# A Helical Minibinder for a Nitrospira Phasin Domain Protein

The surface covered by the binder consisted of two stretches of the target, far apart in sequence, each containing a loop and the adjoining turns of helix. Both mixed hydrophobic side chains with polar and acidic ones. The target was a phasin domain-containing protein from Nitrospira, and the binder was a helical miniprotein of 92 residues.

Target sequence, which may be one domain of the protein: MAETGLSAATMIDQQVKELDAIATRTIQDFNTTLGTERMGQWKIRTVALLQQHAGQSAADELARKTPGMAFTNDLIEEFTDEVETYRSYLVTLAKRIRAAAPPAAG

Starting binder sequence: SEEERKALEAFKKLQALINFIAKSAGMPPEEIRRILEENQDAVRKFAEKYGRKKAIEEMEENSDKLVKMVDEGKSIEEIIEAIKKKIEEFRQ

The predicted pose of the binder on its target:
């Protein structure tokens, strides 16, 4: 692990914010097609950032995540399920990184 | 916001009704998805032209009409045609 835990956790928090912005815009615009495209681009960038800052295992785990398609044909639900799949992983990952980080000298 | 929450609720209700009706008609899953995507696009274009509040009202009115048609025992074919007609109207 070449990156400090706090730096990696901060990067992850930023990626969660970007995902939330995509989600909010998608619902506001009634455009899950564009939202899914934007989320796909965000996922590629986030996997690369995880590889650089949090390790290959974290990058691979996010890359392998797929949405649980619930055969509802509910476009909003399918989109938000995918968002939550990635969001919950990243939030948990940031918490684990912070919990493993050494205390500040003091 | 409350308006965003109302818009989401109205949209999800309309989409759920269309999905239920299309499934009841025996429509193949890919055709159902295409109709749901067309309805989403039509609602979005309507909202861009006439505003979000008006789009909410139109979605709610459409949902109420579909429920009424189901309650009155209209044929599935009649209800599907009404869905398609409304999607076209939203686009104009």
């Amino acid at each position: 692990m070449a990156e400090t835990g706090l730096s990696a956790a901060t990067m992850i928090d930023q990626q969660v914010k970007e995902l939330d912005a995509i989600a909010t815009r998608t619902i506001q615009d009634f455009n899950t097609t564009l939202g899914t495209e934007r989320m796909g681009q965000w996922k590629i960038r986030t996997v690369a950032l995880l590889q650089q800052h949090a390790g290959q295992s974290a990058a691979d785990e996010l890359a392998r995540k797929t949405p649980g398609m619930a055969f509802t044909n509910d476009l909003i639900e399918e989109f938000t399920d995918e968002v939550e799949t990635y969001r919950s992983y990243l939030v948990t990952l940031a918490k684990r990184i912070r919990a493993a980080a050494p205390p500040a000298a003091g | 916001s409350e308006e965003e929450r109302k818009a989401l609720e109205a949209f999800k209700k309309l989409q759920a009704l269309i999905n239920f009706i299309a499934k009841s008609a025996g429509m193949p899953p890919e055709e159902i998805r295409r109709i749901l995507e067309e309805n989403q696009d039509a609602v979005r274009k309507f909202a861009e032209k006439y505003g979000r509040k008006k789009a909410i009202e139109e979605m709610e009115e459409n949902s109420d009409k579909l429920v009424k048609m189901v309650d009155e025992g209209k044929s599935i074919e009649e209800i599907i045609e009404a869905i398609k007609k409304k999607i076209e109207e939203f686009r104009q």

All structures and binding outcomes described here were computed, and none was tested by experiment. Each design was made by editing the running best, initially the starting binder, and was then ranked against it.

## 1. Proline 29 to leucine and arginine 44 to serine

Changing proline 29 to leucine together with arginine 44 to serine gave a possible gain in predicted affinity. Both positions lay in the binder's second helix. Pro29 had only grazed target Asn73, whereas Leu29 rested against target Phe71. Arg44 had lain along target Asp29, Phe30 and Asn31; the shorter serine kept contact with Phe30 and hydrogen-bonded to the backbone of Asp29.

Binder Ile32 and Met59 lost contact with target Asn73 and Phe30, respectively. Neither edit could be credited alone, and both were carried forward.

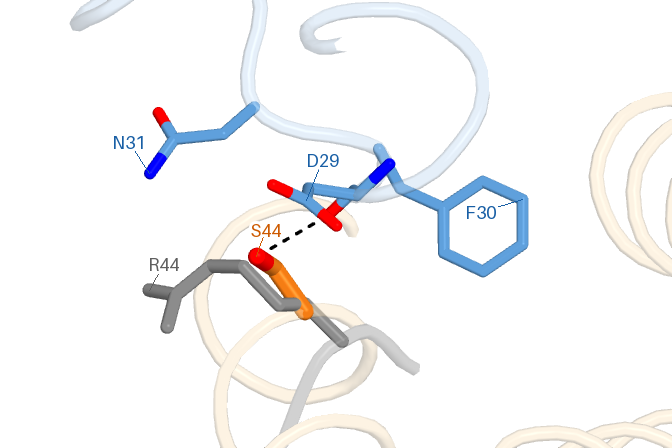
Arginine 44 to serine beside target Asp29, Phe30 and Asn31, with the old side chain gray, the new one orange and the target's residues blue. Here and below, any dashes link polar atoms that lie close in one sampled model; the text follows the consensus of the predictions, so the two can differ.

## 2. Phenylalanine 11 to methionine

Against the running best, the phenylalanine 11 to methionine design won on predicted affinity. Either side chain reached from the first helix to target Phe30 and Ile76, bridging the two stretches of the site. The differences lay nearby: binder Gln15 now met target Asp74 and hydrogen-bonded to it and to the backbone of target Leu75. In exchange, binder Leu8 left target Ile76, binder Glu37 eased away from target Leu75, and binder Asn19 lost its hydrogen bond to target Asn73.

A flexible methionine may have let the helix settle in a way that a rigid ring did not. Met11 was kept.

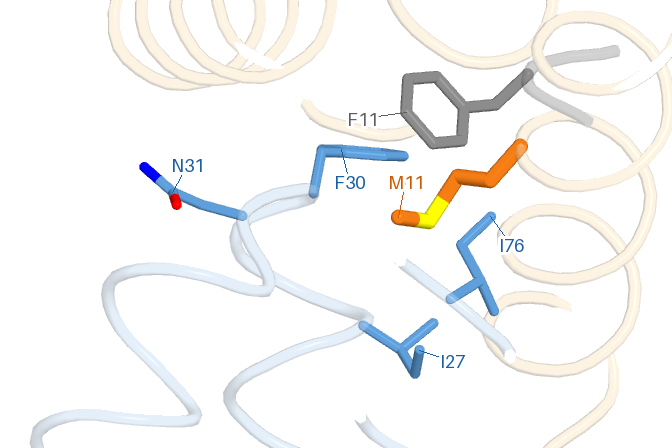
Phenylalanine 11 to methionine, with target Ile27, Phe30, Asn31 and Ile76.

## 3. Arginine 33 to tyrosine

When the binder was modified by changing arginine 33 to tyrosine, its predicted affinity fell sharply. From the second helix, arginine had touched target Leu75 and formed a salt bridge with target Glu78. Tyrosine lay against target Thr72, Asn73, Leu75 and Glu78, hydrogen-bonding to Glu78 and to the backbones of Thr72 and Asn73. Binder Gln15 also gained packing against target Leu75.

These neutral contacts apparently could not replace a pair of opposite charges, and Arg33 stayed.

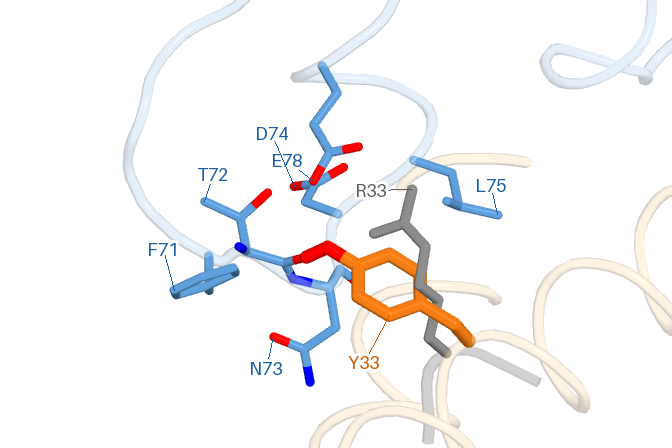
Arginine 33 to tyrosine, with target Phe71 through Leu75 and Glu78.

## 4. Leucine 29 to serine

For the leucine 29 to serine design, computed affinity was similar to that of the running best. Leucine, which in this comparison lay against target Asn73, gave way to a serine whose backbone hydrogen-bonded to the same residue. The polar contact may have offset the lost packing, or the side chain may have mattered little. Leu29 was retained.

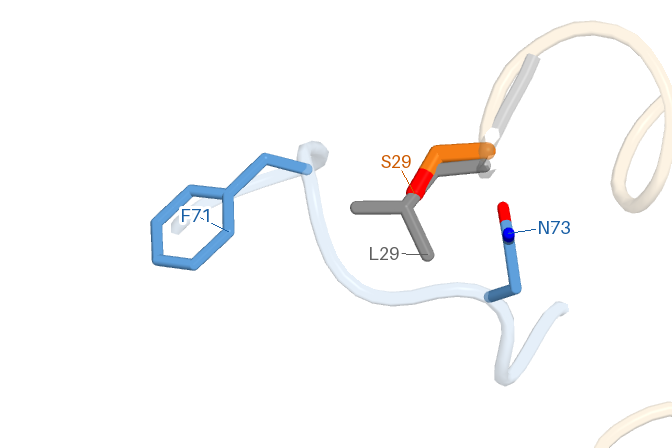
Leucine 29 to serine, near target Phe71 and Asn73.

## 5. Methionine 11 to isoleucine

Compared with the running best, the methionine 11 to isoleucine design was predicted to bind far worse. Isoleucine still touched target Phe30 and Ile76, and binder Gln40 gained contact with target Leu75. However, binder Gln15 lost its packing and hydrogen bond with target Asp74, and binder Glu4 lost its hydrogen bond to target Gln28.

Isoleucine branches at the beta carbon, and bulk so near the backbone may have disturbed the seating of the first helix. The edit was dropped.

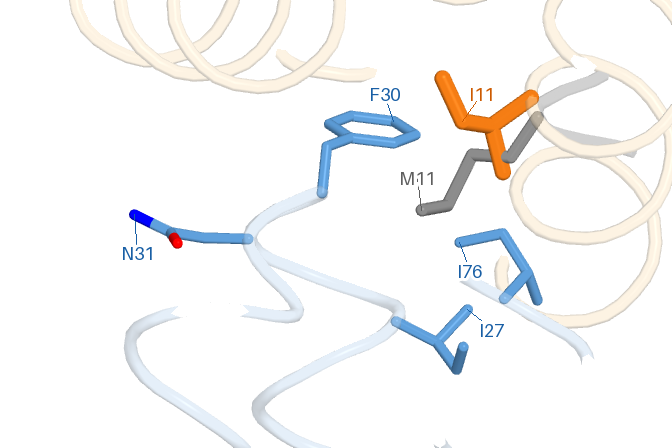
Methionine 11 to isoleucine, among target Ile27, Phe30, Asn31 and Ile76.

## 6. Glutamate 37 to lysine

Changing glutamate 37 to lysine registered as a possible gain in modelled affinity. Glutamate, on the second helix, had scarcely reached target Leu75, while lysine packed against it. Binder Asn19 gained a hydrogen bond to target Asn73, and binder Leu29 and Arg33 came to rest against target Thr72.

Lysine's longer hydrocarbon stem probably made a better neighbour for leucine, and its positive charge may have suited a stretch bearing target Asp74 and Glu78, although it formed no salt bridge. This design became the running best.

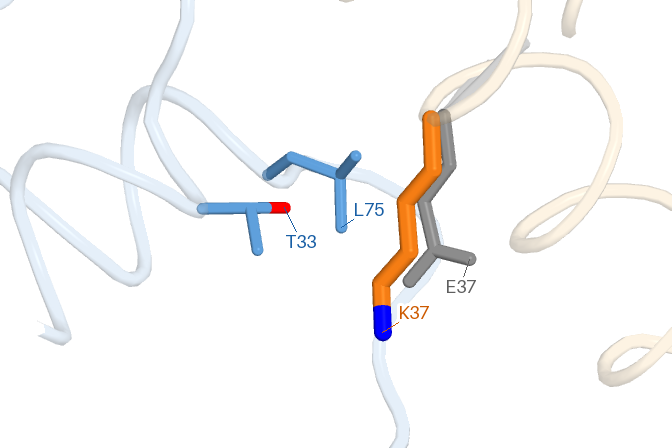
Glutamate 37 to lysine, with target Thr33 and Leu75.

## 7. Methionine 11 to isoleucine, with Lys37 present

Against the new running best, methionine 11 to isoleucine lost heavily on predicted affinity. This time isoleucine kept target Ile76 but no longer reached target Phe30. Binder Gln15 and Asn19 lost their hydrogen bonds to the target backbone at Leu75 and Asn73, and binder Arg52 parted from Phe30. A new contact between binder Glu4 and target Thr24 evidently did not compensate, and Met11 remained.

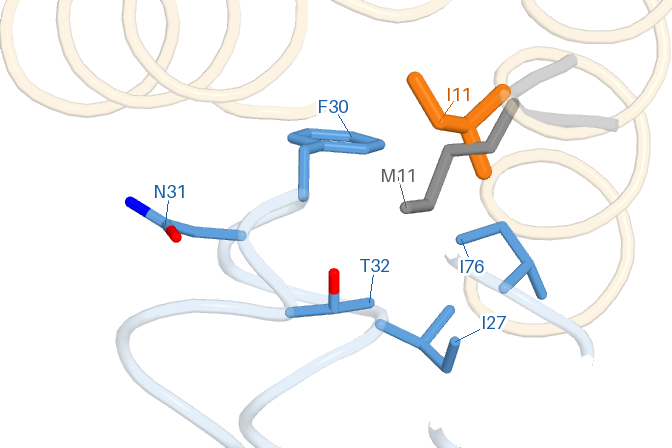
Methionine 11 to isoleucine, with target Ile27, Phe30, Asn31, Thr32 and Ile76.

## 8. Methionine 11 to valine

With the edit of methionine 11 to valine, the binder's expected affinity fell steeply. Valine preserved the contacts with target Phe30 and Ile76, but binder Asn19 lost its hydrogen bond to the backbone of target Asn73. So small a change did not fully explain the drop, though valine shares isoleucine's beta branch and both suit helices less well than methionine. The edit was not kept.

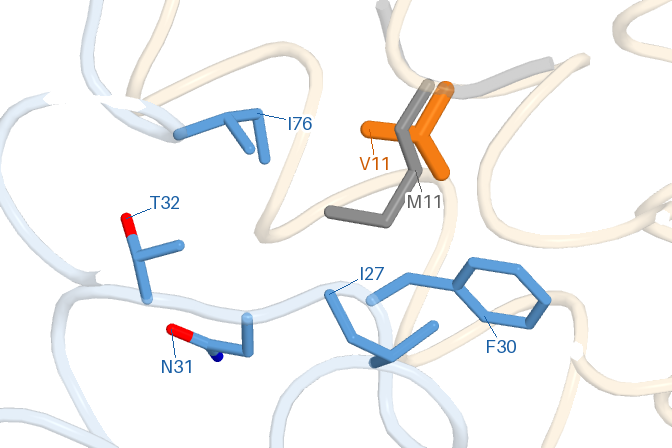
Methionine 11 to valine, with target Ile27, Phe30, Asn31, Thr32 and Ile76.

## 9. Isoleucine 56 to valine

For isoleucine 56 to valine, predicted affinity was close to that of the running best. Both side chains reached from the third helix to target Phe30, which suggested that isoleucine's extra carbon added little. Ile56 was left in place.

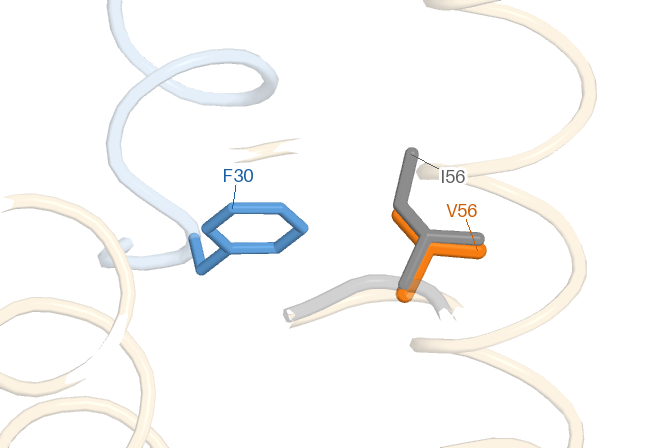
Isoleucine 56 to valine, beside target Phe30.

## 10. Serine 44 to leucine

Relative to the running best, the serine 44 to leucine design was predicted to bind much more weakly. Serine had hydrogen-bonded to the backbone of target Asp29. The leucine design could not be placed reliably on the target, so its contacts were unknown.

Size alone seemed an unlikely cause, since the starting binder had accommodated arginine here. More plausibly, a branched side chain unable to hydrogen-bond was ill suited to the target's polar backbone. Ser44 stayed.

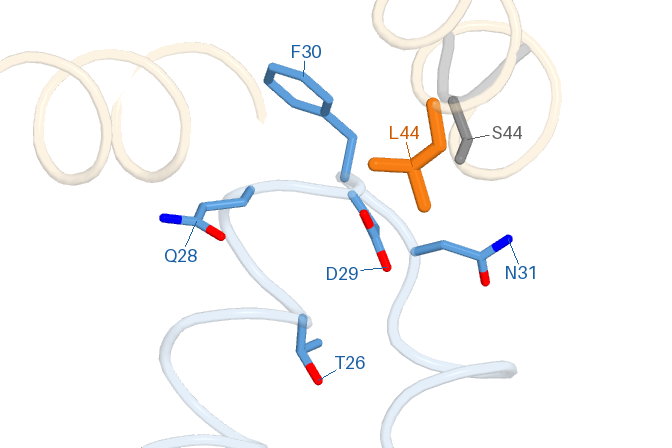
Serine 44 to leucine, overlaid on the earlier design's pose, with target Thr26 and Gln28 through Asn31.

## 11. Arginine 33 to tyrosine, with Lys37 present

Changing arginine 33 to tyrosine in this background brought a possible loss of predicted affinity. Arginine had lain against target Phe71 and Thr72, hydrogen-bonded to the Thr72 backbone and paired with target Glu78. Tyrosine instead touched target Asn73, Leu75 and Glu78, while binder Leu29 lost contact with Thr72.

As in design 3, a neutral hydrogen bond to Glu78 seemed a poor substitute for the salt bridge, though the penalty was smaller. Arg33 was retained.

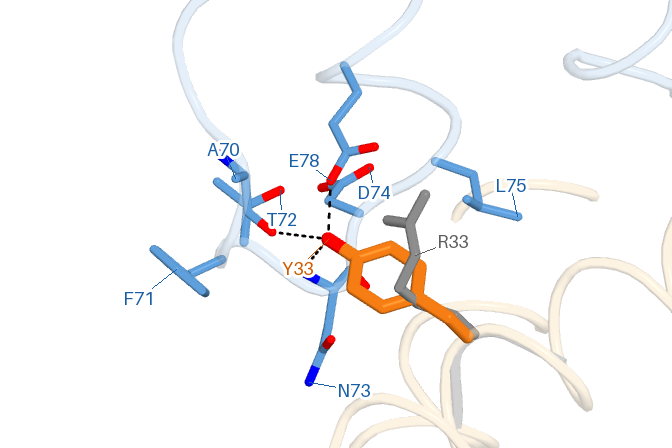
Arginine 33 to tyrosine, with target Ala70 through Leu75 and Glu78.

## 12. Glutamine 40 to histidine and alanine 55 to leucine

Against the running best, the design combining glutamine 40 to histidine with alanine 55 to leucine lost on computed affinity by a wide margin. Gln40, in the second helix, had packed against target Asn31 and Thr32 and hydrogen-bonded to the side chain and backbone of Thr32. Ala55, in the third helix, had touched target Phe30.

No dependable bound arrangement emerged for the new design. Histidine may have failed to reproduce glutamine's hydrogen bonds, or leucine may have crowded Phe30, but the effects could not be separated. Neither edit was carried forward.

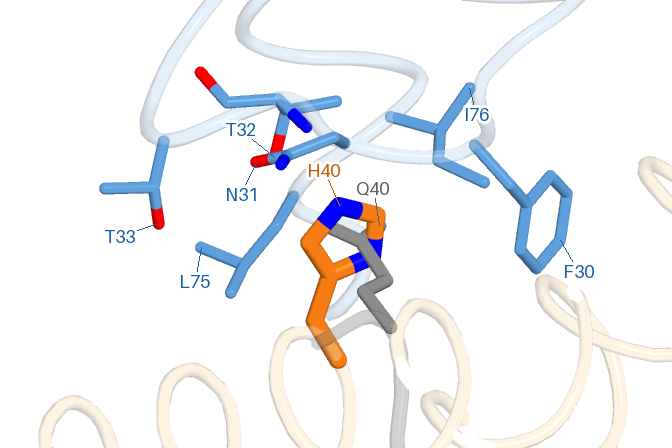
Glutamine 40 to histidine, with target Phe30 through Thr33, Leu75 and Ile76.

## 13. Lysine 12 to isoleucine

After the edit of lysine 12 to isoleucine, predicted affinity held steady. Both residues leaned from the first helix onto target Ile76. The stem of lysine presumably already supplied the nonpolar surface useful there, and Lys12 was kept.

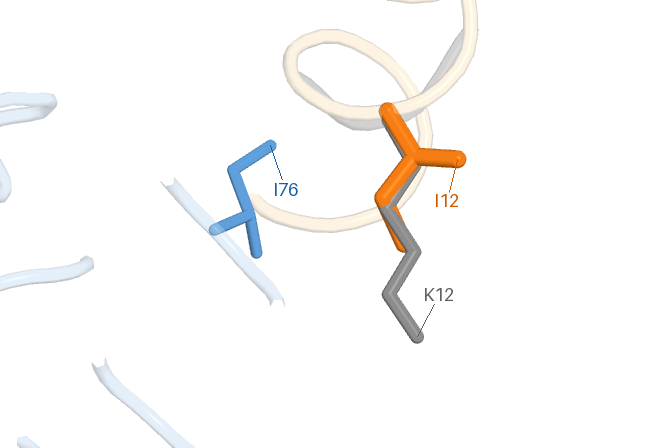
Lysine 12 to isoleucine, beside target Ile76.

## 14. Lysine 23 to threonine

The lysine 23 to threonine design had a modelled affinity similar to that of the running best. At this peripheral position in the first helix, either residue only brushed target Asn73. Binder Asn19 lost a hydrogen bond to Asn73 without evident cost, suggesting that this particular bond was dispensable. The running best was unchanged.

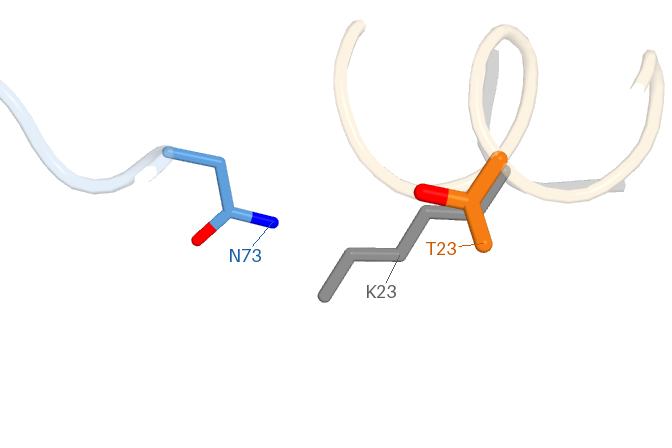
Lysine 23 to threonine, near target Asn73.

## 15. Arginine 52 to lysine

The arginine 52 to lysine design was expected to bind about as well as the running best. From the third helix, each side chain lay against target Gln28 and Phe30. A long, positively charged residue seemed sufficient, with no special need for arginine's guanidinium group. Arg52 remained.

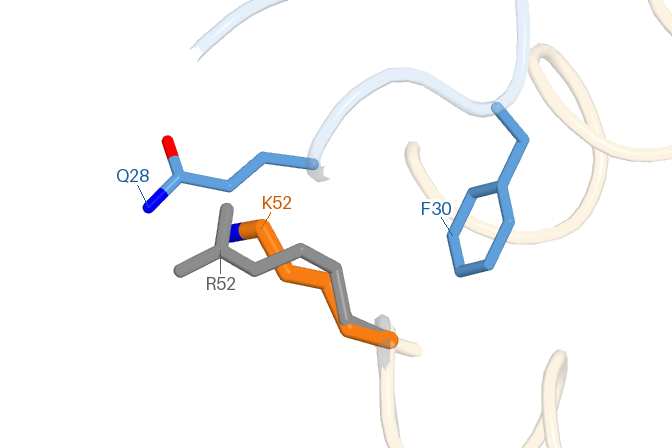
Arginine 52 to lysine, with target Gln28 and Phe30.

## 16. Lysine 12 to tyrosine

Changing lysine 12 to tyrosine appeared neutral for predicted affinity. The tyrosine took over lysine's contact with target Ile76, and binder Glu30 gained a contact with target Phe71. Together with design 13, this suggested that charged, aliphatic and aromatic side chains could cover Ile76 about equally well. The edit was not adopted.

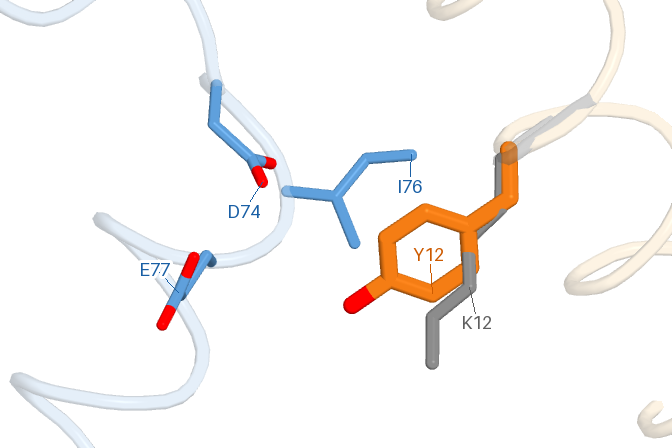
Lysine 12 to tyrosine, with target Asp74, Ile76 and Glu77.

## 17. Asparagine 62 to histidine

Against the running best, the asparagine 62 to histidine design tied on predicted affinity. Neither residue at this third-helix position made persistent contact with the target, which probably explained the tie. Asn62 stayed.

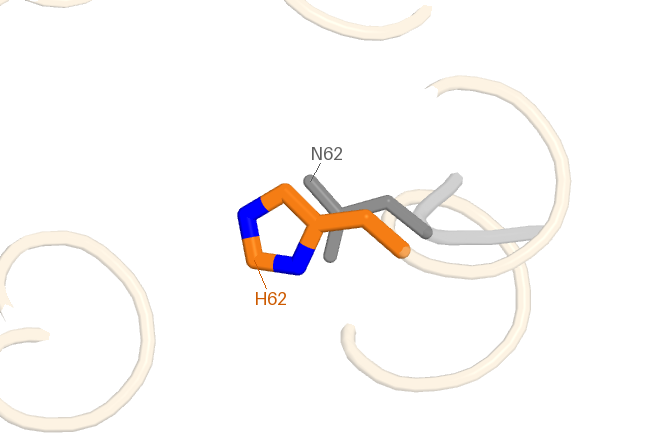
Asparagine 62 to histidine, with no target residue close enough to be drawn.

## The resulting binder and what the target favored

Design 6 was the best overall, with a predicted affinity far better than that of the starting binder and a confidently modelled interface. It carried phenylalanine 11 to methionine, proline 29 to leucine, glutamate 37 to lysine and arginine 44 to serine.

Final binder sequence: SEEERKALEAMKKLQALINFIAKSAGMPLEEIRRILKENQDAVSKFAEKYGRKKAIEEMEENSDKLVKMVDEGKSIEEIIEAIKKKIEEFRQ

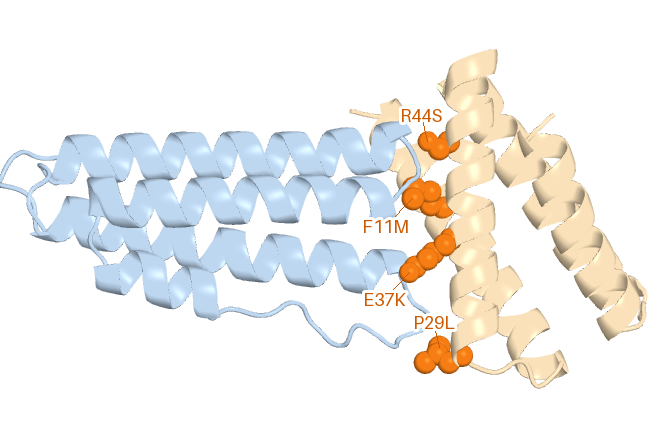
The final complex, with the target pale blue, the binder pale orange and the side chains that differ from the start as orange spheres.

The predictions favored a largely nonpolar pocket around target Phe30, lined by binder Ala7, Met11, Val43, Ala47, Arg52, Ala55, Ile56 and Met59. Position 11 also reached target Ile76 and did best with flexible, unbranched methionine. Binder Leu36 and Lys37 covered target Leu75, with lysine preferred to glutamate at 37.

Around this core, the predictions favored well-matched polar partners: a positively charged Arg33 for target Glu78, Gln40 for target Thr32, a small Ser44 for the backbone of target Asp29, and Gln15 and Asn19 for target Asn73 through Leu75. Not all were tested individually. Binder positions 12, 23, 29, 52, 56 and 62 tolerated the single edits tried.

The predictions argued against beta-branched residues at binder position 11, tyrosine at 33, leucine at 44, and histidine at 40 combined with leucine at 55. They favored preserving the salt bridge and the hydrogen bonds to the target's backbone over simply adding contacts.